# Substitutions in a minibinder against a mycobacterial DUF559 protein

The target is a DUF559 domain-containing protein from Mycobacterium, possibly a single domain of a larger protein.

Target sequence: MPGLRIHSDRLEEDEFTLIDGVPVTTPARTAVDLGCWHPINDAVAVIDDLLRATDAKVAEFQILAERYPGRRGIQSARNAIDLADAGAQSPKETWVRLLLIRAGLPRPQTQIPVSDEFGGSTYYLDMGWENFKVAAEYDGEQHRRDRWQYTWDIRRRETLERLGWMVIRVVVGDRPADIVSRVRAALALRQSH

Starting minibinder, 63 residues: RRVRITARVDGDRVTLTLYDDDETTEVTANLQYSEQRGTYIAFAYLQDSDGTLYSVIVEARRR

This is the structural model for those sequences.
């Protein structure tokens, strides 16, 4: 048992509710707790999901973190909350976003709308930089695509290319350094002109 | 009132016990390695008889 430490704290009444006798933490308390003791990528992914799934705002999470200055792990929680983005639609998108941020690239915007003025369609890019028309997207190629999805993907790609977008597709097995290198190169091409 | 919380480690499992007057509540959690902290972490919520919720983090250093 050497080297064992226990840390506990009482939740305030405004930090949880009872649903059918079962305690459920508020989104803000959940975010702070996860940020304090989970790996940062996992914490940010869950906080992204909380922001998307509830009416909670990042400011509420930040305010709750201020209630606990000096709490073990609180700086990690603040960092995770600062990195959160409600536009991430999956943990894979969160992972790519964090990879790019950690590589020192400008923080990307998520869920960038791109409208095809002729077809009335709006496409949403996972993340990117609208001023440079550079995007990064996670492609979950594990599922087989049917004919409709294949045709839709081709038309989407053609539309994005016609509108001047460079889209970096990330797939399972891509090395993090290669992903960063491809995105950085795309940004450099757009910044030089 | 104040409650007492203890932890007992058995392998990669932690048993957390909350003592509340003459009552006890137990939960178990798994220790998982945190590369960020360089330690093993287990987490759980424990509720006392009054309905008050406690967050409990166990940190262990093992080699």
């Amino acid at each position: 048992m050497p080297g064992l430490r226990i840390h506990s704290d009482r939740l305030e009444e405004d930090e949880f509710t009872l649903i059918d006798g079962v305690p459920v933490t508020t989104p803000a308390r959940t975010a702070v707790d996860l940020g304090c003791w989970h790996p940062i990528n996992d914490a940010v992914a869950v906080i992204d999901d909380l922001l998307r799934a509830t009416d909670a705002k990042v400011a509420e999470f930040q305010i709750l973190a201020e209630r606990y200055p000096g709490r073990r792990g609180i700086q990690s929680a603040r960092n995770a909350i600062d990195l959160a983005d409600a536009g991430a639609q999956s943990p894979k998108e969160t992972w790519v976003r964090l990879l790019l941020i950690r590589a020192g690239l400008p923080r990307p915007q998520t869920q960038i709308p791109v409208s095809d003025e002729f077809g009335g369609s709006t496409y949403y890019l996972d993340m990117g930089w609208e001023n440079f028309k550079v995007a990064a997207e996670y492609d979950g190629e594990q599922h087989r695509r049917d004919r409709w999805q294949y045709t839709w993907d081709i038309r989407r790609r053609e539309t994005l290319e016609r509108l001047g977008w460079m889209v970096i597709r990330v797939v399972v097995g891509d090395r993090p350094a290669d992903i960063v290198s491809r995105v950085r190169a795309a940004l450099a091409l757009r910044q030089s002109h | 009132r104040r409650v007492r919380i203890t932890a007992r480690v058995d392998g990669d499992r932690v048993t957390l016990t909350l003592y509340d007057d003459d009552e006890t509540t137990e939960v178990t959690a798994n220790l998982q390695y945190s590369e960020q902290r360089g330690t093993y972490i287990a987490f759980a919520y424990l509720q006392d008889s009054d309905g008050t919720l406690y967050s409990v983090i166990v940190e262990a250093r093992r080699r």

The site includes an exposed target strand around R5 to D9, a hydrophobic patch formed by L11, F16 and P23, and a helical stretch bearing D33 and W37, with H38 and R72 nearby. The binder's sixth strand pairs with the target strand through backbone hydrogen bonds.

All structures here are computed models, and all binding outcomes are predictions drawn from them. Each variant is built on the template, the best design so far, and compared with it. Substitutions always refer to the binder.

## R8L, Y45F and E59D

Binder R8 has no lasting target contact. Y45 lies against target L11, T25 and D33, hydrogen-bonding to D33, while E59 pairs with target R5 through its backbone and forms a salt bridge with R72.

The bottom line is far poorer predicted binding, with no reliable placement of the binder. Phenylalanine lacks the hydroxyl and aspartate has less reach, so either could break a polar contact, but the effects cannot be separated.

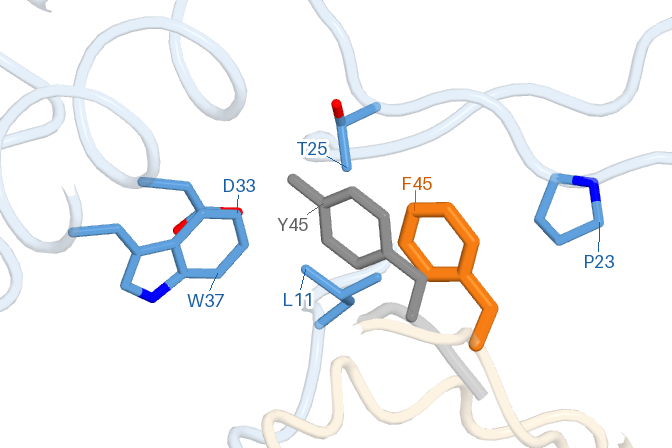
Y45F beside target L11, P23, T25, D33 and W37, with the old side chain gray, the new one orange and target residues blue. Dashes in these pictures mark polar contacts in a single prediction; only those that persist from model to model count as bonds in the text.

## R1S

Binder R1, at the N terminus, makes no persistent contact with the target.

All told, the variant is predicted to bind about as before. Serine makes no contact either, which probably explains the tolerance. The template stays.

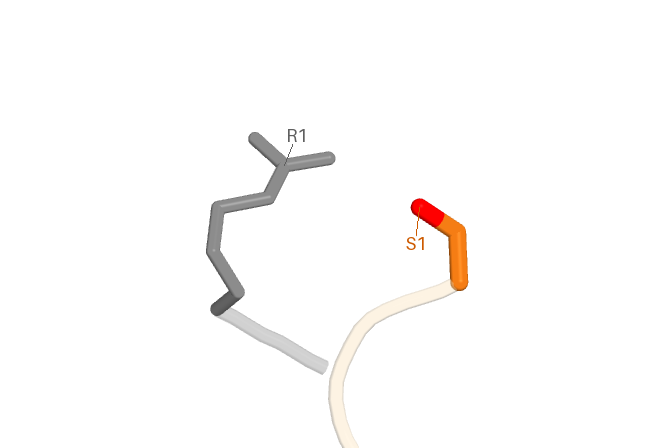
R1S, with the old binder laid onto the new pose and no target residue close enough to draw.

## A60I

Binder A60, in the sixth strand, only grazes target G3 and L4.

Next to the template, this variant is predicted to bind worse. Isoleucine rests against target L4, but binder V9 shifts from L4 to target M1. The branched side chain may displace an existing contact as it makes its own.

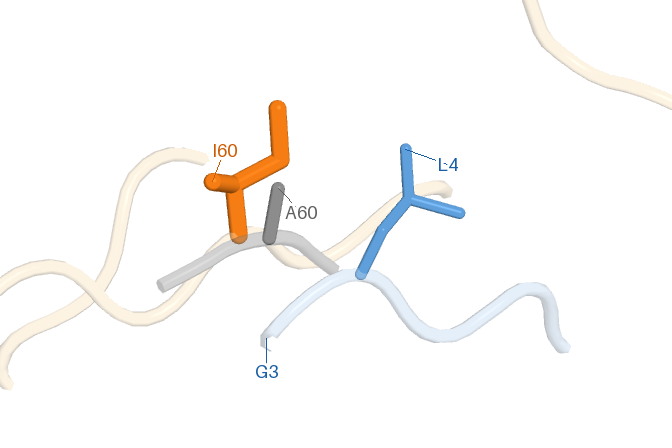
A60I near target G3 and L4.

## S55A, A60Y and R61D

Binder S55 pairs with the backbone of target D9 and also hydrogen-bonds to D9 and R29. A60 brushes target G3 and L4, and R61 makes a backbone bond to G3.

Together these substitutions raise predicted affinity, giving a new template. A55 keeps only the backbone pairing, Y60 covers target G3 and L4, and D61 settles closer to G3. The flat ring may suit this end of the strand better than isoleucine, although no substitution can be credited alone.

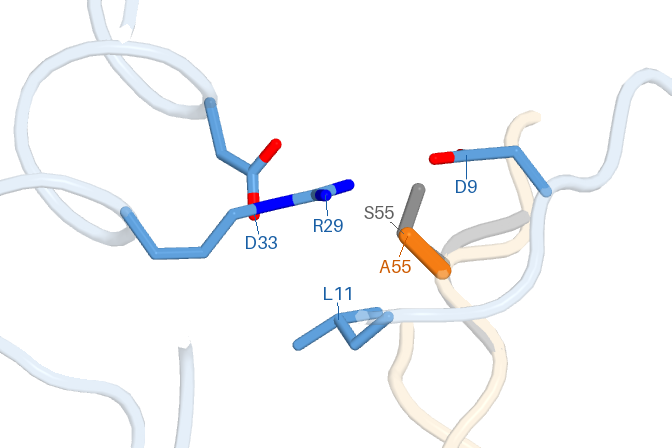
S55A among target D9, L11, R29 and D33.

## I41W and F43D

In the binder's fifth strand, I41 lightly contacts target W37, and F43 lies against D33 and W37.

The bottom line is essentially unchanged predicted binding, so the template stays. W41 leans on target W37 and H38, while D43 trades the ring's contacts for a hydrogen bond to H38. Gains and losses may cancel.

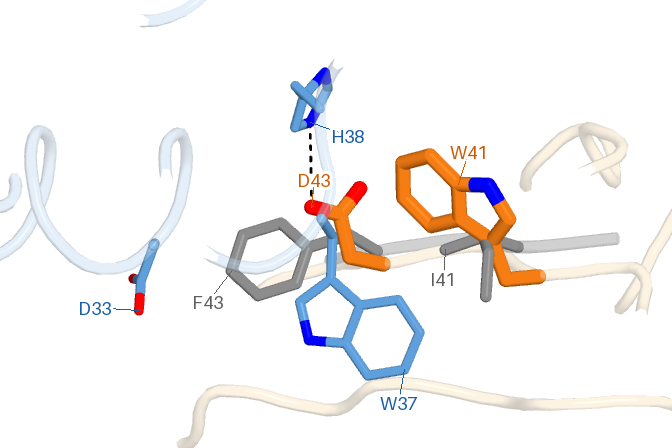
F43D and I41W near target D33, W37 and H38.

## A7Y and Y45N

Binder A7 sits against target I6. Y45 spans target L11, T25 and D33, with its hydrogen bond to D33.

All told, the variant is predicted to bind far more weakly, and its position on the target is uncertain. Tyrosine may crowd target I6, while asparagine may be too short to replace the ring at 45.

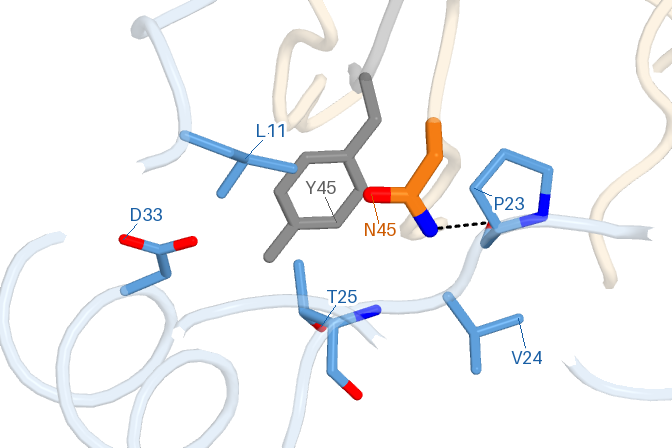
Y45N near target L11, P23, V24, T25 and D33.

## I41S, L53H and V56T

Binder I41 skims target W37. L53 bonds to the backbone of target L11 and fills the L11, F16 and P23 patch, while V56 lies loosely along target I6 to S8.

Next to the template, predicted binding is much worse. S41 loses contact, T56 hydrogen-bonds to target S8, and H53 keeps leucine's partners. Binder F43 and Y45 no longer rest on target D33, and binder R37 leaves W37, though Y45 gains a bond to T25. A polar histidine in a hydrophobic patch is one plausible cost.

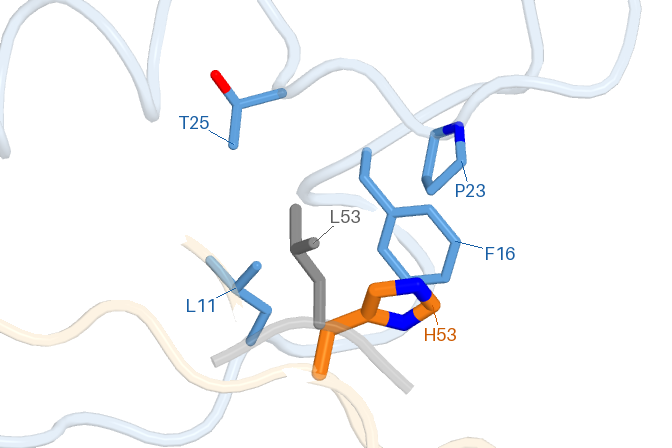
L53H beside target L11, F16, P23 and T25.

## A7E, R37K and I57L

Binder A7 contacts target I6. Binder R37 hydrogen-bonds to the backbone of target C36 and lies against W37, near the similarly charged R72. I57 pairs with target H7 and also touches W37.

These substitutions sharply lower predicted affinity, leaving no dependable model of the complex. A charge against hydrophobic I6 could be responsible, as could losing arginine's hydrogen-bonding geometry.

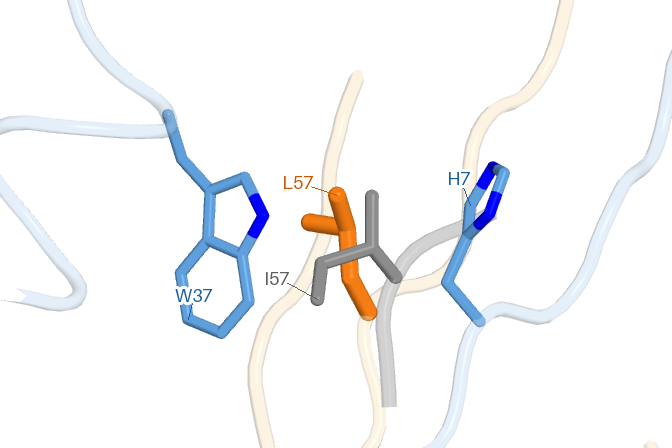
I57L near target H7 and W37.

## T52D

Binder T52, in the sixth strand, rests against target R10.

The bottom line is improved predicted binding, and T52D joins the template. Aspartate keeps the same neighbor, but now places a negative charge beside the arginine, the likely source of the gain.

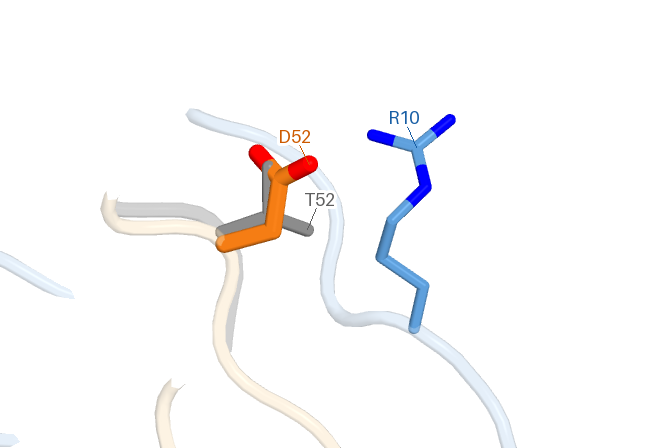
T52D beside target R10.

## Q36E, I41V and I57F

Binder Q36, in a loop, hydrogen-bonds to target S76. I41 and I57 both contact target W37, and I57 pairs with the backbone of H7.

All told, the variant is expected to bind about equally well and is not carried forward. E36 moves to target P39 and I40, bonding to the I40 backbone. V41 mostly withdraws from W37, while F57 covers both H7 and W37, perhaps compensating.

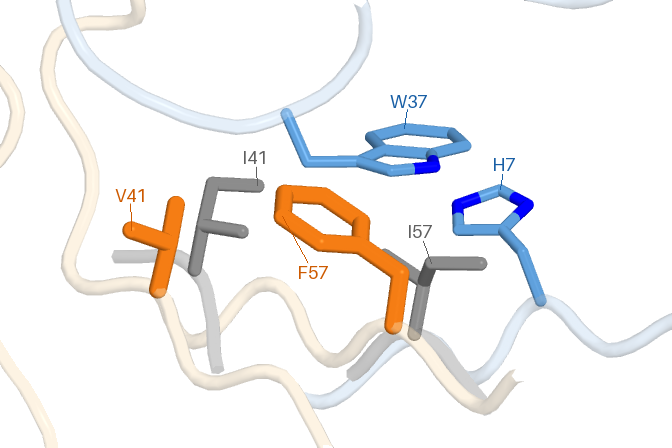
I57F and I41V near target H7 and W37.

## F43Y and I57E

Binder F43 lies on target D33 and W37. I57 touches the same tryptophan and bonds to the backbone of target H7.

Next to the template, this variant is predicted to bind better, and replaces it. Y43 contacts target W37 and H38 and hydrogen-bonds to H38. E57 keeps the strand pairing and adds a hydrogen bond to W37. Binder Y45 and A55 also reach W37, while binder R37 leaves it. The pair probably helps by adding polar bonds while keeping the tryptophan covered.

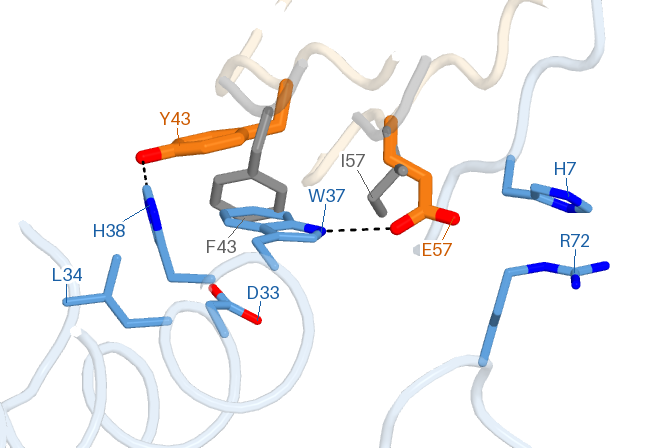
I57E and F43Y among target H7, D33, L34, W37, H38 and R72.

## T6V, L53F and V56M

Binder T6 grazes target I6, V56 is loosely associated with target I6 to S8, and L53 occupies the hydrophobic patch.

These substitutions greatly lower predicted affinity. V6 remains peripheral, F53 keeps leucine's partners, and M56 meets target S8. Target W37, however, loses its contact with binder I41 and its hydrogen bond to E57. Extra bulk at 53 or 56 may shift the binder.

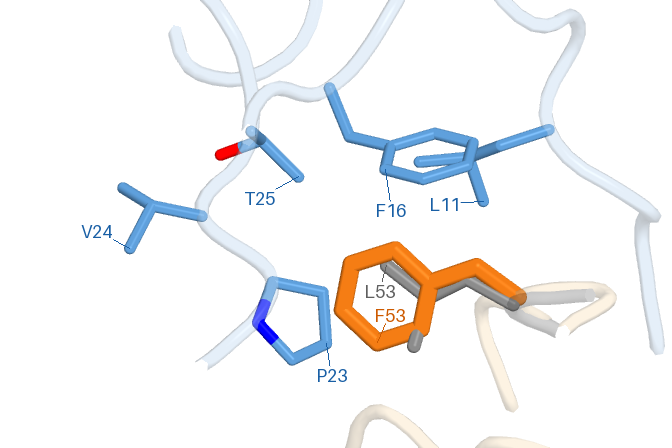
L53F beside target L11, F16, P23, V24 and T25.

## Y43H, E57P and E59K

Binder Y43 hydrogen-bonds to target H38, E57 to target W37 and the H7 backbone, and E59 pairs with target R5 while bridging to R72.

The bottom line is far poorer predicted binding, with no trustworthy docking arrangement. Proline lacks the backbone NH used in strand pairing, lysine would repel target R72, and histidine has less reach than tyrosine. Any of these could contribute.

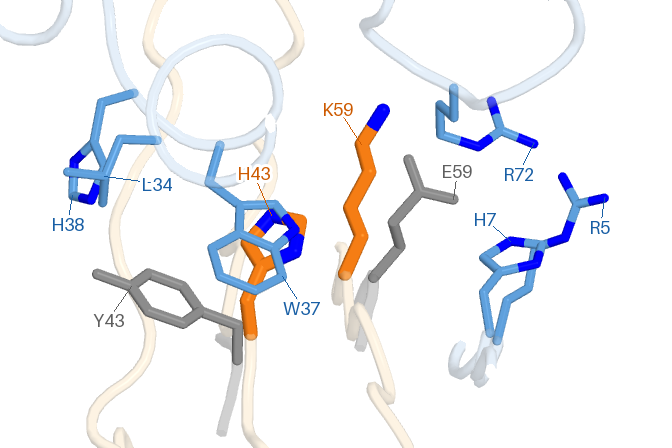
Y43H and E59K, with the variant laid onto the earlier design's pose, near target R5, H7, L34, W37, H38 and R72.

## Y43K

Binder Y43 lies against target W37 and H38, hydrogen-bonding to the histidine.

All told, the variant is predicted to bind much more weakly. K43 still touches W37 but loses H38, and binder I41 and A55 come off W37 too. Engaging H38 may matter here, as tyrosine and aspartate both do. Phenylalanine manages without that bond, possibly through its broad ring.

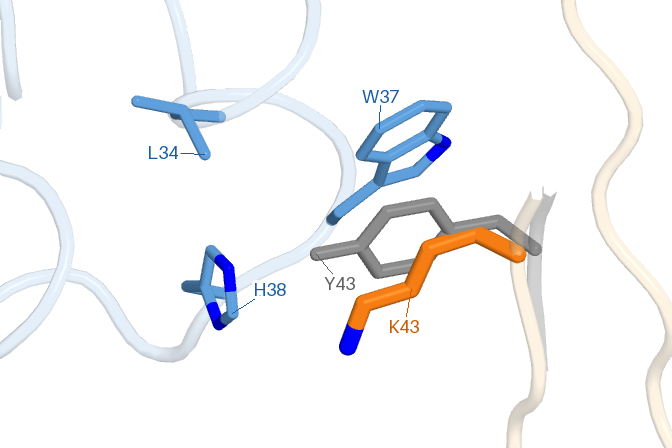
Y43K near target L34, W37 and H38.

## A7P, Y54F and E57M

Binder A7 contacts target I6, Y54 lies against target R10, and E57 hydrogen-bonds to target W37 and the H7 backbone.

Next to the template, predicted binding is worse. P7 touches target L4 and I6, F54 stays on R10, and M57 contacts H7 and W37 but loses the bond to the tryptophan. That loss, or proline distorting the binder's first strand, may outweigh the added packing.

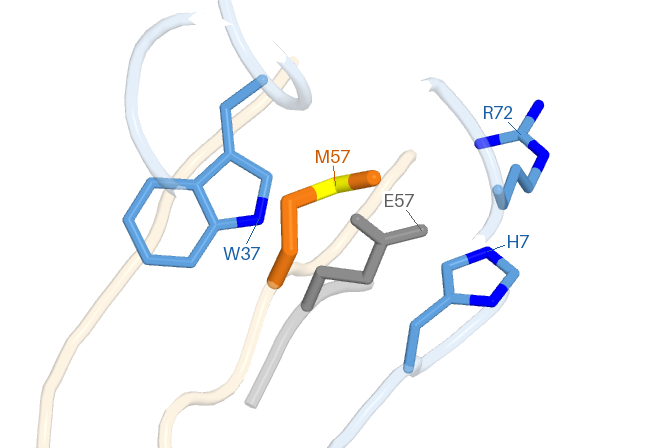
E57M near target H7, W37 and R72.

## Q36E

Binder Q36 hydrogen-bonds to target S76.

This substitution leaves predicted affinity about the same, and the template stays. E36 only brushes target H38, P39, I40 and S76, suggesting that the glutamine's bond contributes little.

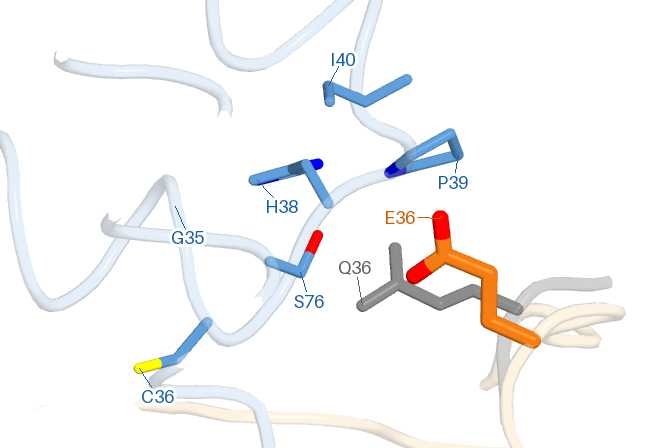
Q36E near target G35, C36, H38, P39, I40 and S76.

## The final design and what the target favors

The best design carries F43Y, T52D, S55A, I57E, A60Y and R61D. It is predicted to bind far better than the starting design, with a confidently modeled interface in which binder D52 forms a salt bridge with target R10.

Final sequence: RRVRITARVDGDRVTLTLYDDDETTEVTANLQYSEQRGTYIAYAYLQDSDGDLYAVEVEYDRR

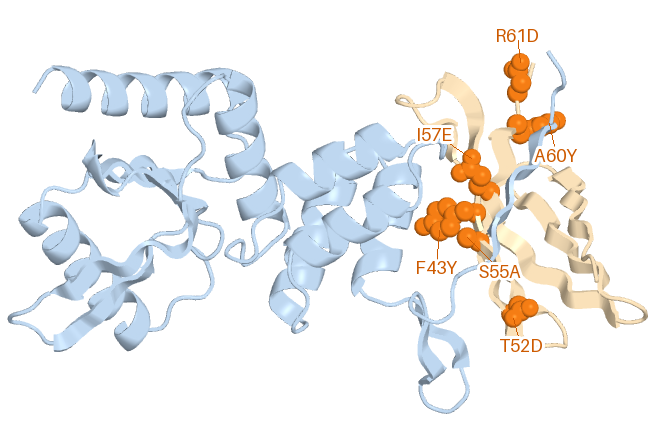
The whole final complex, with the target pale blue, the binder pale orange and side chains that differ from the start as orange spheres.

The predictions favor an unbroken strand pairing, with binder positions 53, 55, 57, 59 and 61 bonded to the backbones of target L11, D9, H7, R5 and G3. They favor acidic side chains facing the target's arginines, at 52 for R10 and at 59 for R72. Around target W37, the preferred combination is Y43 bonding to H38, E57 bonding to W37, and Y45 bonding to D33. Leucine at 53 suits the hydrophobic patch, alanine at 7 fits against target I6, and tyrosine at 60 covers target G3 and L4. Binder positions 1 and 36 tolerate the changes tried.

The clearest substitutions to avoid are lysine at 43 and isoleucine at 60, each predicted to weaken binding on its own. Proline in the pairing strand and replacements at 7, 45, 53, 56 or 59 also warrant caution, though that evidence comes only from combined substitutions.